# Mutations in a minibinder against NTF2-related export protein

The target is the metazoan NTF2-related export protein.

Target sequence: MAAKSGEMRETIEQAAQAGERFSELYYQTFDKSRHKMSKFYSANATVLWNGNVVKGEPDKLMDFFTNLPSSQHTLHSLDCQPVTDQAIPGHKTILVIAEGSVKYDGHKVENFSQNFLLTVEGTVWKVASDCFRYIE

Starting binder sequence: GIIIIPVVVINRRRRKPKKIFKFRLLIIEFDENGKILSAEVYLIVEEPNLTDEEALKKLKELSKKVQ

Predicted structure:
């Protein structure tokens, strides 16, 4: 559905700002402070990693993240936009699409695409859905 | 999945984008209680040399096709 130009433009700009702040903190924290990663996620988050379900419970997510080797992410593009309330009723939601490369210790550099759905909890945007894929 | 949402980024200003618009589908799967089970994004097409108005028009057309 095409949005009203004035309201949608402001909403798009707000989503871009939120998604950019989120993405900067997310990948910096992933690379430099891995032990804090579960704080980005809602308690009911769904995480897919290369097609495999990773359980979204905080302890299980932390196990998954801390078992990955040290990493360095480089973002090549970031696209952020709101998802309308009509598409996801009852949720204020931002779609974030990140593309870049990642180097895990002991592994070659891999290109990736990762998309997040962020939802507001109180005053904080949290990951409700995270889908990560290596790409060629 | 239950809901298919075509998406395109409009008026993004992080780096002045080349005039290429990426049209994607966001496919969201829900359970019976409305919990999101997955949200996957697929690139449909990159369109060069569109104006913002043309990109919005194409998005509207795609939205009608997936209804």
């Amino acid at each position: 559905m095409a949005a009203k130009s004035g309201e949608m433009r402001e909403t798009i700009e707000q989503a871009a700002q939120a998604g950019e702040r989120f993405s900067e903190l997310y990948y910096q924290t992933f690379d430099k402070s891995r032990h804090k990663m579960s704080k980005f996620y809602s308690a009911n988050a769904t995480v897919l990693w290369n097609g495999n379900v990773v359980k979204g419970e905080p302890d299980k997510l932390m196990d998954f993240f801390t078992n990955l080797p040290s990493s360095q992410h480089t973002l090549h593009s970031l696209d952020c936009q709101p998802v309308t309330d009509q598409a996801i009723p009852g949720h204020k939601t931002i779609l974030v699409i990140a593309e870049g490369s990642v180097k895990y210790d002991g592994h070659k550099v891999e290109n990736f695409s990762q998309n997040f759905l962020l939802t507001v909890e109180g005053t904080v945007w949290k990951v409700a859905s995270d889908c990560f894929r290596y790409i060629e | 999945g239950i809901i298919i949402i075509p998406v395109v980024v409009i008026n993004r200003r992080r780096r002045k984008p080349k005039k290429i618009f990426k049209f994607r589908l966001l496919i969201i799967e829900f359970d019976e209680n409305g919990k999101i089970l997955s949200a996957e994004v697929y690139l449909i097409v990159e369109e060069p040399n569109l104006t913002d108005e043309e990109a919005l028009k194409k998005l509207k057309e795609l939205s009608k096709k997936v209804q």

All structures and binding effects here are model predictions, and experiments might show something different.

1. We begin with A39->T, in the binder's third strand. The alanine lies against target L117 and makes backbone hydrogen bonds to target N115 and S129. The prediction places this design above its parent, the starting sequence. The threonine keeps L117 but loses those bonds, and the binder shifts, bringing its I5 onto target V83 and its V9 onto target Q81. The benefit may come from that new seating. We carry T39 forward.

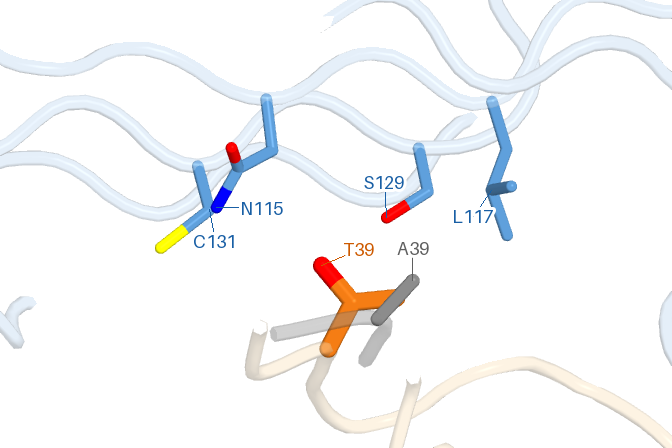
A39->T, with the old side chain in gray, the new one in orange, and target N115, L117, S129 and C131 in blue. Only one of the repeated predictions is pictured each time, with dashes for its possible hydrogen bonds; the text counts only contacts that most of the models share.

2. In the same strand, L37->Y replaces a leucine that only grazes target T46 and L48. This design looks like a much worse binder than the parent in the model. No reliable bound structure emerges, so we can only suspect that the ring is too bulky here.

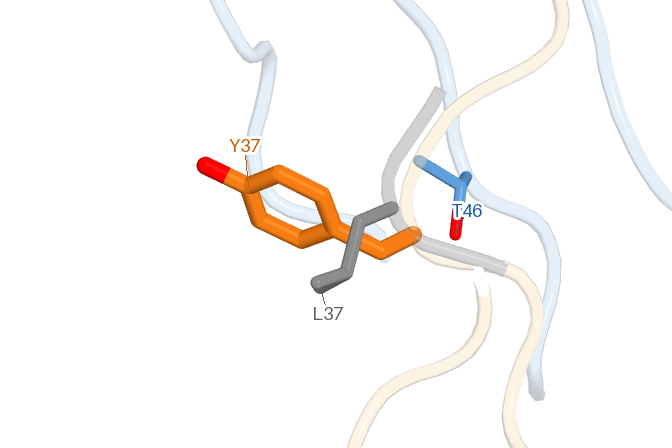
L37->Y beside target T46.

3. Now take I28->V and E53->D together. Binder I28, in the second strand, rests on target A87 and L117, while binder E53, in the helix, forms a salt bridge with target R9. The prediction flags a large loss of affinity, and the binder's placement becomes uncertain. Both side chains are shorter and may fall short of their partners, but we cannot separate their effects.

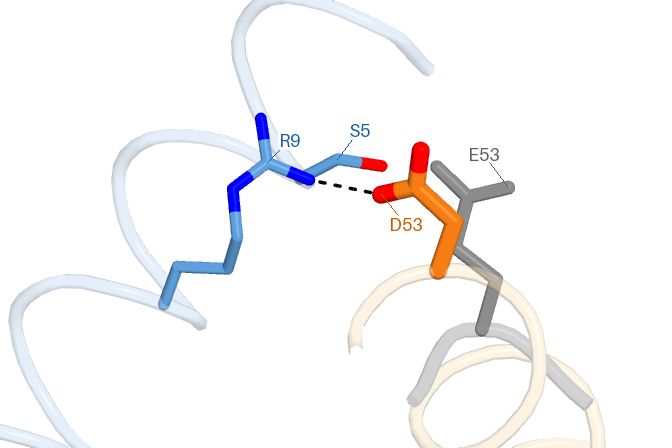
E53->D with target S5 and R9.

4. I36->Y changes a loop residue that touches target T46, I88 and S129 and makes a backbone hydrogen bond to T46. Predicted affinity stands below the parent's. The tyrosine keeps that bond and the S129 contact, but trades packing against T46 and I88 for target L117 and A128. The more compact isoleucine probably fits this spot better.

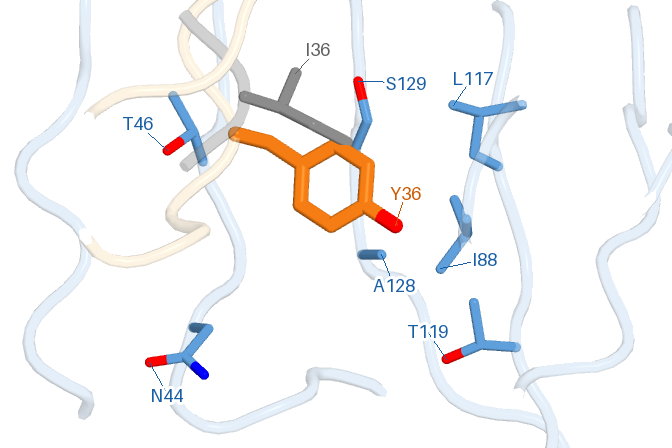
I36->Y among target T46, I88, L117, A128 and S129.

5. E40->K reverses the charge of a third-strand residue that pairs with target R133. Once the lysine is in, affinity is expected to be lower. We have no dependable structure to inspect, but replacing a salt bridge with two neighbouring positive charges is a likely cause.

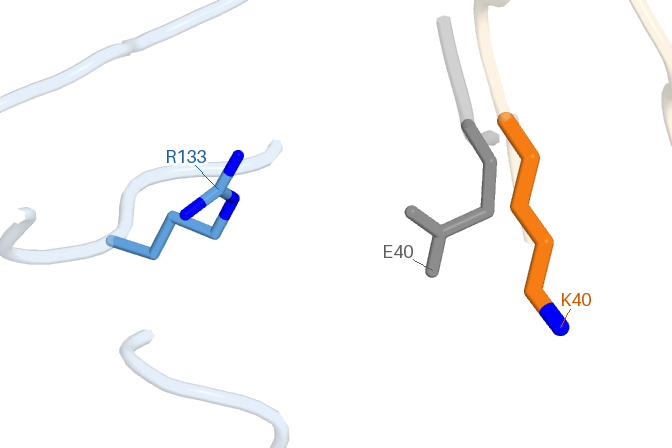
E40->K next to target R133.

6. L26->I alters a second-strand leucine that sits against target V83 and L95. The calculation puts this design far below the parent and cannot settle how it docks. The two side chains are equal in size and both hydrophobic, so shape presumably matters: isoleucine branches closer to the backbone.

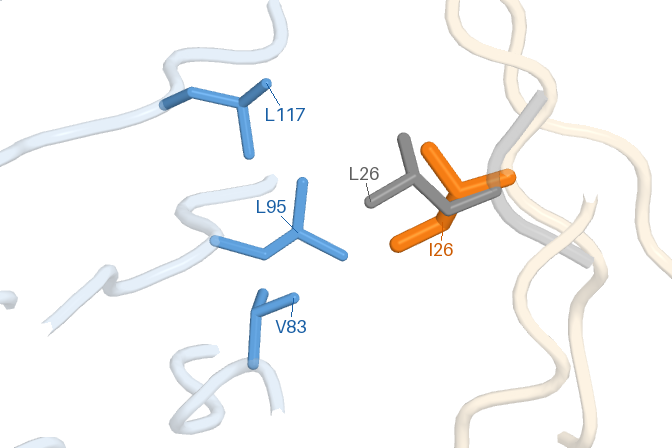
L26->I with target V83, L95 and L117.

7. R14->Y changes a loop arginine that has no lasting contact with the target. In the model, this looks like a better binder than the parent. The tyrosine only brushes target L75, H76 and S77. Elsewhere, binder R24 gains a hydrogen bond to target Q81 as binder V9 loses one, and binder L56 settles against target K4 and S5. The effect may therefore be indirect. Y14 joins T39 in the parent.

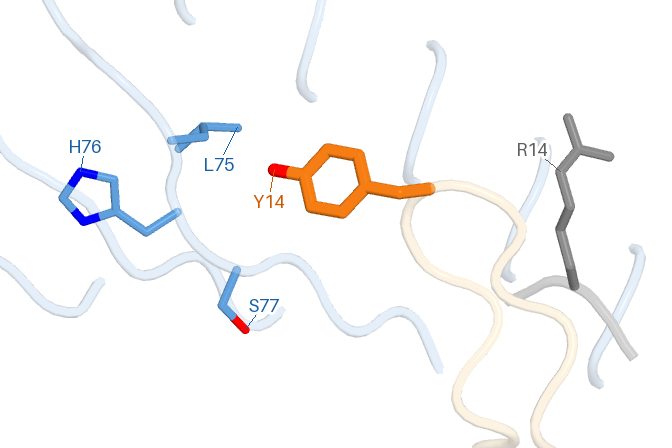
R14->Y near target L75, H76 and S77, with the old binder laid onto the new pose.

8. With L26->Y, we return to the leucine lying on target V83 and L95. Here the model flags a steep drop in affinity and offers no trustworthy complex. A large ring with a polar tip probably fits this hydrophobic patch poorly, which agrees with the shape preference suggested by isoleucine.

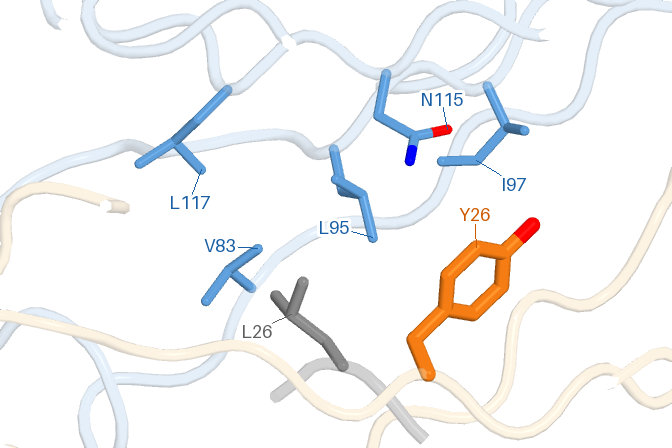
L26->Y among target V83, L95, I97, N115 and L117.

9. L56->P falls in the binder's helix, where the leucine touches target K4, S5 and M8. Computed affinity stands below that of the parent. The proline still meets S5 and M8 but no longer reaches K4. Its smaller surface and its tendency to distort helices could both contribute.

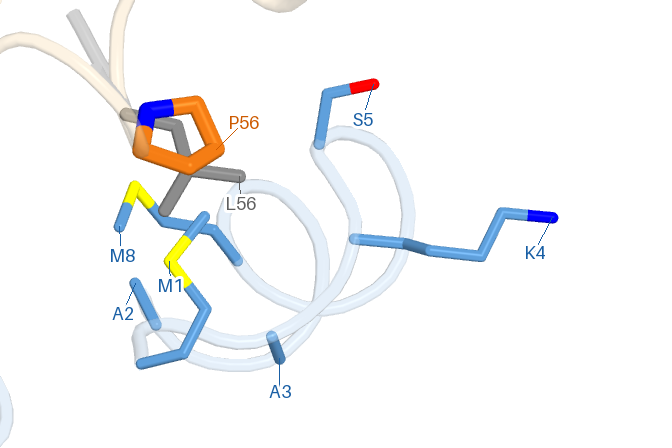
L56->P alongside target M1 through S5, and M8.

10. Next come two loop mutations, R12->G and K19->D. Binder R12 skims target E13 and E20, and binder K19 sits near another positive charge, target R9. With both in the sequence, affinity is predicted to be much higher. Binder D19 now forms a salt bridge with R9, binder I10 also meets that arginine, and the glycine lightly touches target E20, L78 and D79. Turning repulsion into attraction is a plausible reason, but the glycine's small size or flexibility may matter too. Both mutations pass into the parent.

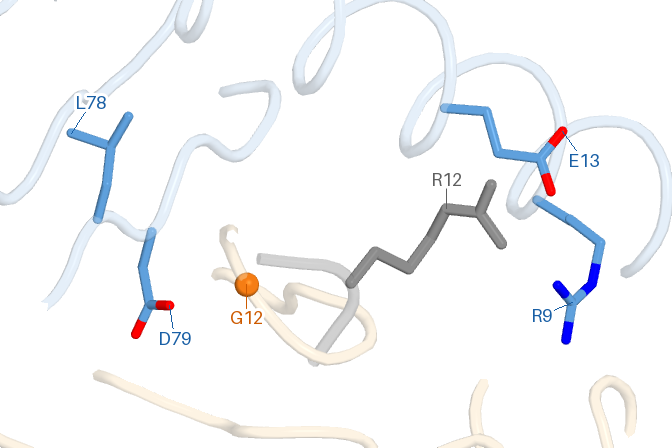
R12->G with target R9, E13, L78 and D79.

11. K22->N replaces a second-strand lysine that forms a salt bridge with target D79. Modelling places this design far below the parent. The asparagine hardly reaches D79, and the bridge between binder D19 and target R9 disappears as well. Losing both charge pairs probably outweighs the new contacts that binder Y14 and R15 make around target S77.

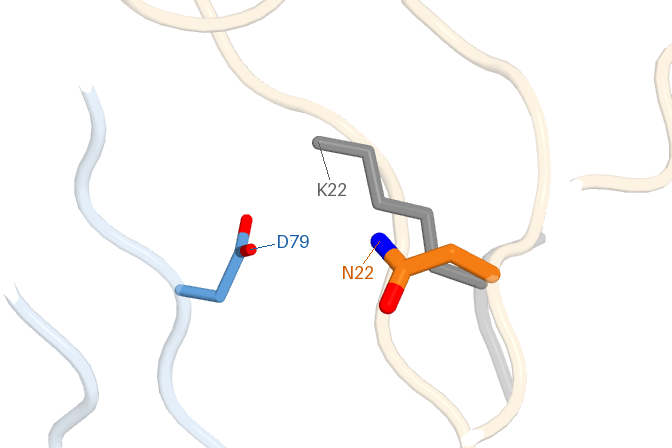
K22->N beside target D79.

12. V9->L enlarges a first-strand residue resting on target D79 and Q81. By prediction, this looks like a far weaker binder than the parent. Yet the leucine keeps both partners, and binder Y14 and V41 even add packing. The contacts do not explain the result.

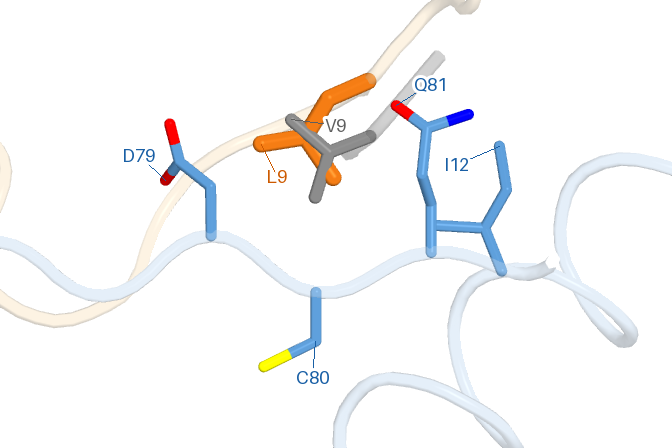
V9->L with target I12, D79, C80 and Q81.

13. K22->E puts an acid in place of the lysine paired with target D79. The flag here is a predicted loss of affinity. Two negative charges now sit together, and binder V9 loses its contact with D79. Both replacements suggest that the lysine's salt bridge matters, although charge alone does not tell us why the neutral asparagine fares worse.

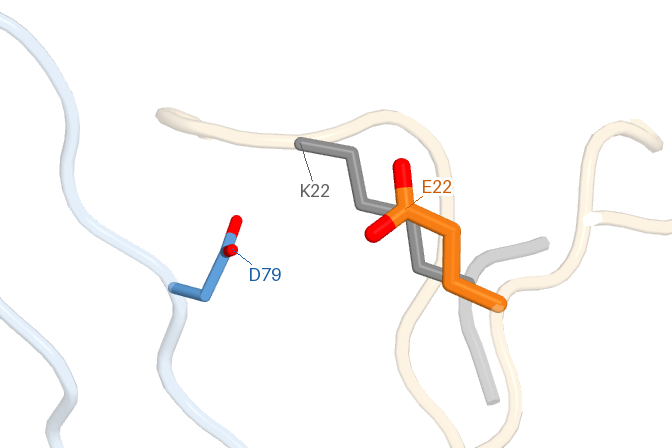
K22->E next to target D79.

14. This design combines L26->K and L37->H. Binder L26 lies on target V83 and L95, while binder L37 just reaches target T46 and L48. Expected affinity stands far below the parent's, with no well-defined docking. Pressing a charge against hydrophobic residues is probably costly, but the histidine could share the responsibility.

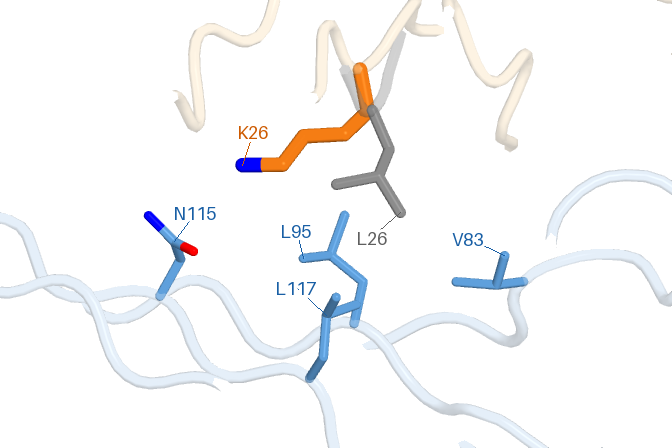
L26->K among target V83, L95, N115 and L117.

15. P17->G changes a loop proline that makes no consistent contact with the target. Once the glycine is in, predicted affinity is about the same. The glycine also stays clear of the target, which probably explains the tolerance. The parent keeps its proline.

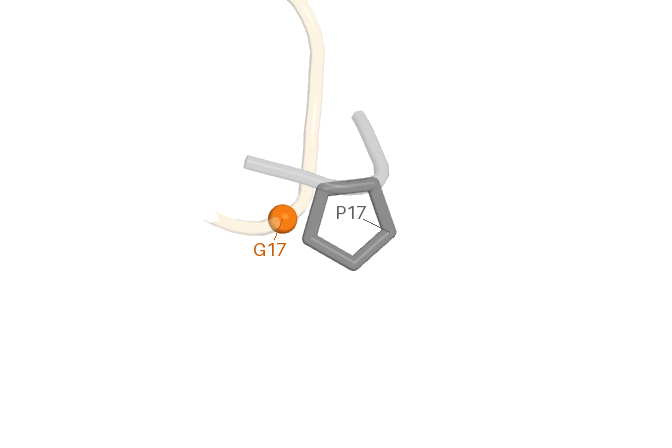
P17->G, with the old binder laid onto the new pose and no target residue close enough to draw.

16. V7->I adds one carbon to a first-strand valine that leans on target Q81. The prediction ranks this design far below the parent. The isoleucine still touches Q81, while binder R24 loses its packing against target D79 and binder V8 and Y14 gain contacts. The extra bulk may nudge the strands out of position, though the contacts give no clear explanation.

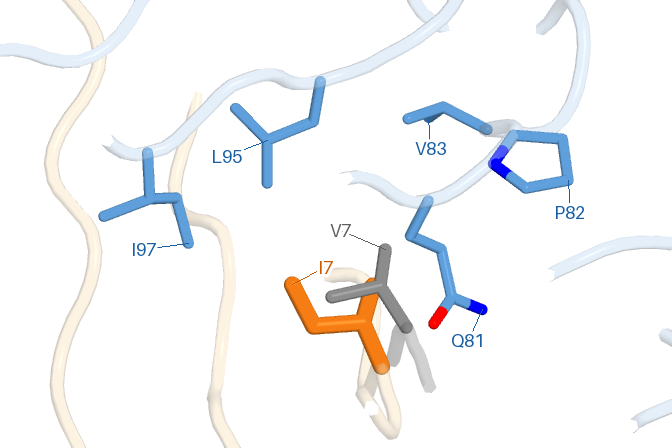
V7->I with target Q81, P82, V83, L95 and I97.

17. K60->M changes a helix lysine that touches target M1. In the model, this looks like neither a better nor a worse binder than the parent. The methionine finds no regular partner, and binder E53 takes over the contact with M1, perhaps compensating. We stay with the lysine.

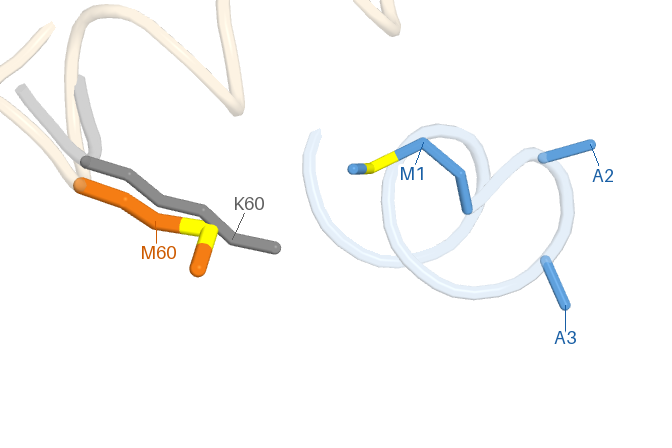
K60->M near target M1, A2 and A3.

18. L56->I revisits the helix leucine lying against target K4, S5 and M8. The calculation flags a loss of affinity. All three contacts persist, and binder D52 adds packing on S5 and M8, so the cause is not obvious. Isoleucine, like proline, suits a helix less well than leucine does, which could link the two results.

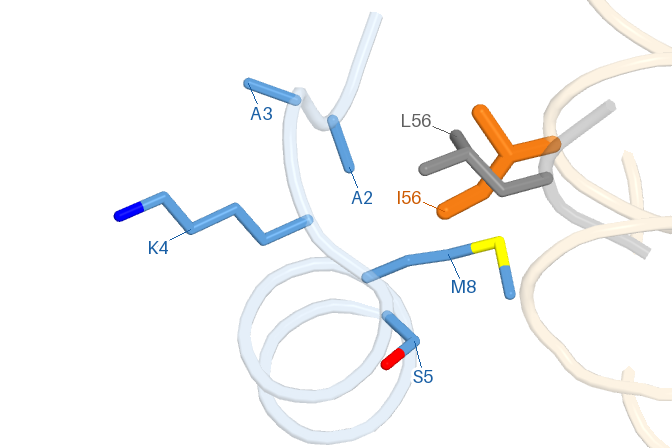
L56->I alongside target A2, A3, K4, S5 and M8.

19. G12->I puts a branched side chain on the loop glycine that grazes target E20, L78 and D79. Modelled affinity stands far below the parent's. The isoleucine lies against target A16 instead. This loop may need the room or backbone freedom that glycine provides, which hints that glycine also contributes in design 10.

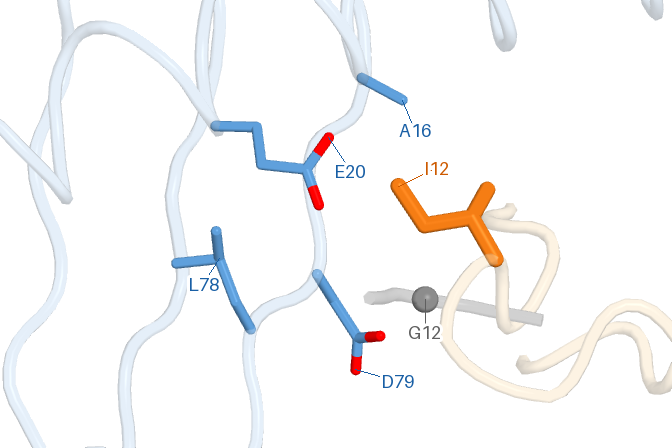
G12->I with target A16, E20, L78 and D79.

The best design overall is design 10, which carries R12->G, R14->Y, K19->D and A39->T. It is predicted to bind far better than the starting sequence.

Final binder sequence: GIIIIPVVVINGRYRKPKDIFKFRLLIIEFDENGKILSTEVYLIVEEPNLTDEEALKKLKELSKKVQ

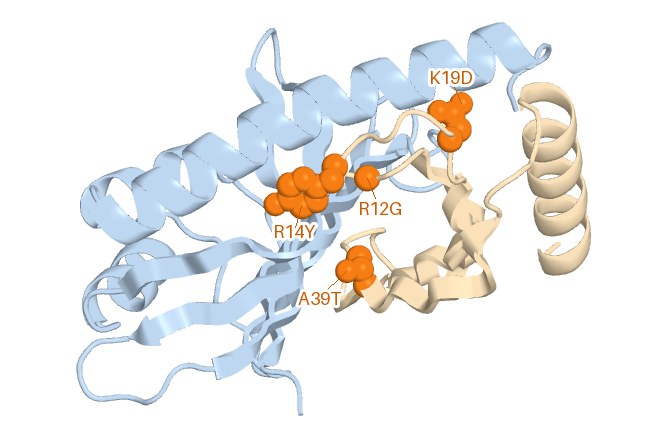
The whole final complex, with the target in pale blue, the binder in pale orange, and side chains that differ from the start as orange spheres.

So what does this target want from a binder? The predictions favor closely fitted aliphatic side chains. Binder L26 covers target V83 and L95, flanked by binder I5, I28 and V41, while binder I36 fits against target T46 and I88. Valine is preferred at binder positions 7 and 9, against target Q81, and leucine at position 56, against the start of the target's first helix.

Around that packing, the predictions favor complementary charges: binder K22 and R24 against target D79, binder E40 against target R133, and binder D19 and D52 against target R9. They also favor threonine at binder position 39, by target N115 and L117, and a loop with glycine at 12 and tyrosine at 14. Binder positions 17 and 60 each tolerate the one replacement tried.

The changes to avoid, on these predictions, are extra bulk at binder positions 7, 9, 12, 36 and 37, replacement of the leucines at 26 and 56, loss of the positive charge at 22, and charge reversal at 40. Even one added carbon or one moved branch can sharply lower predicted affinity, and a design that gains contacts is not necessarily predicted to bind better.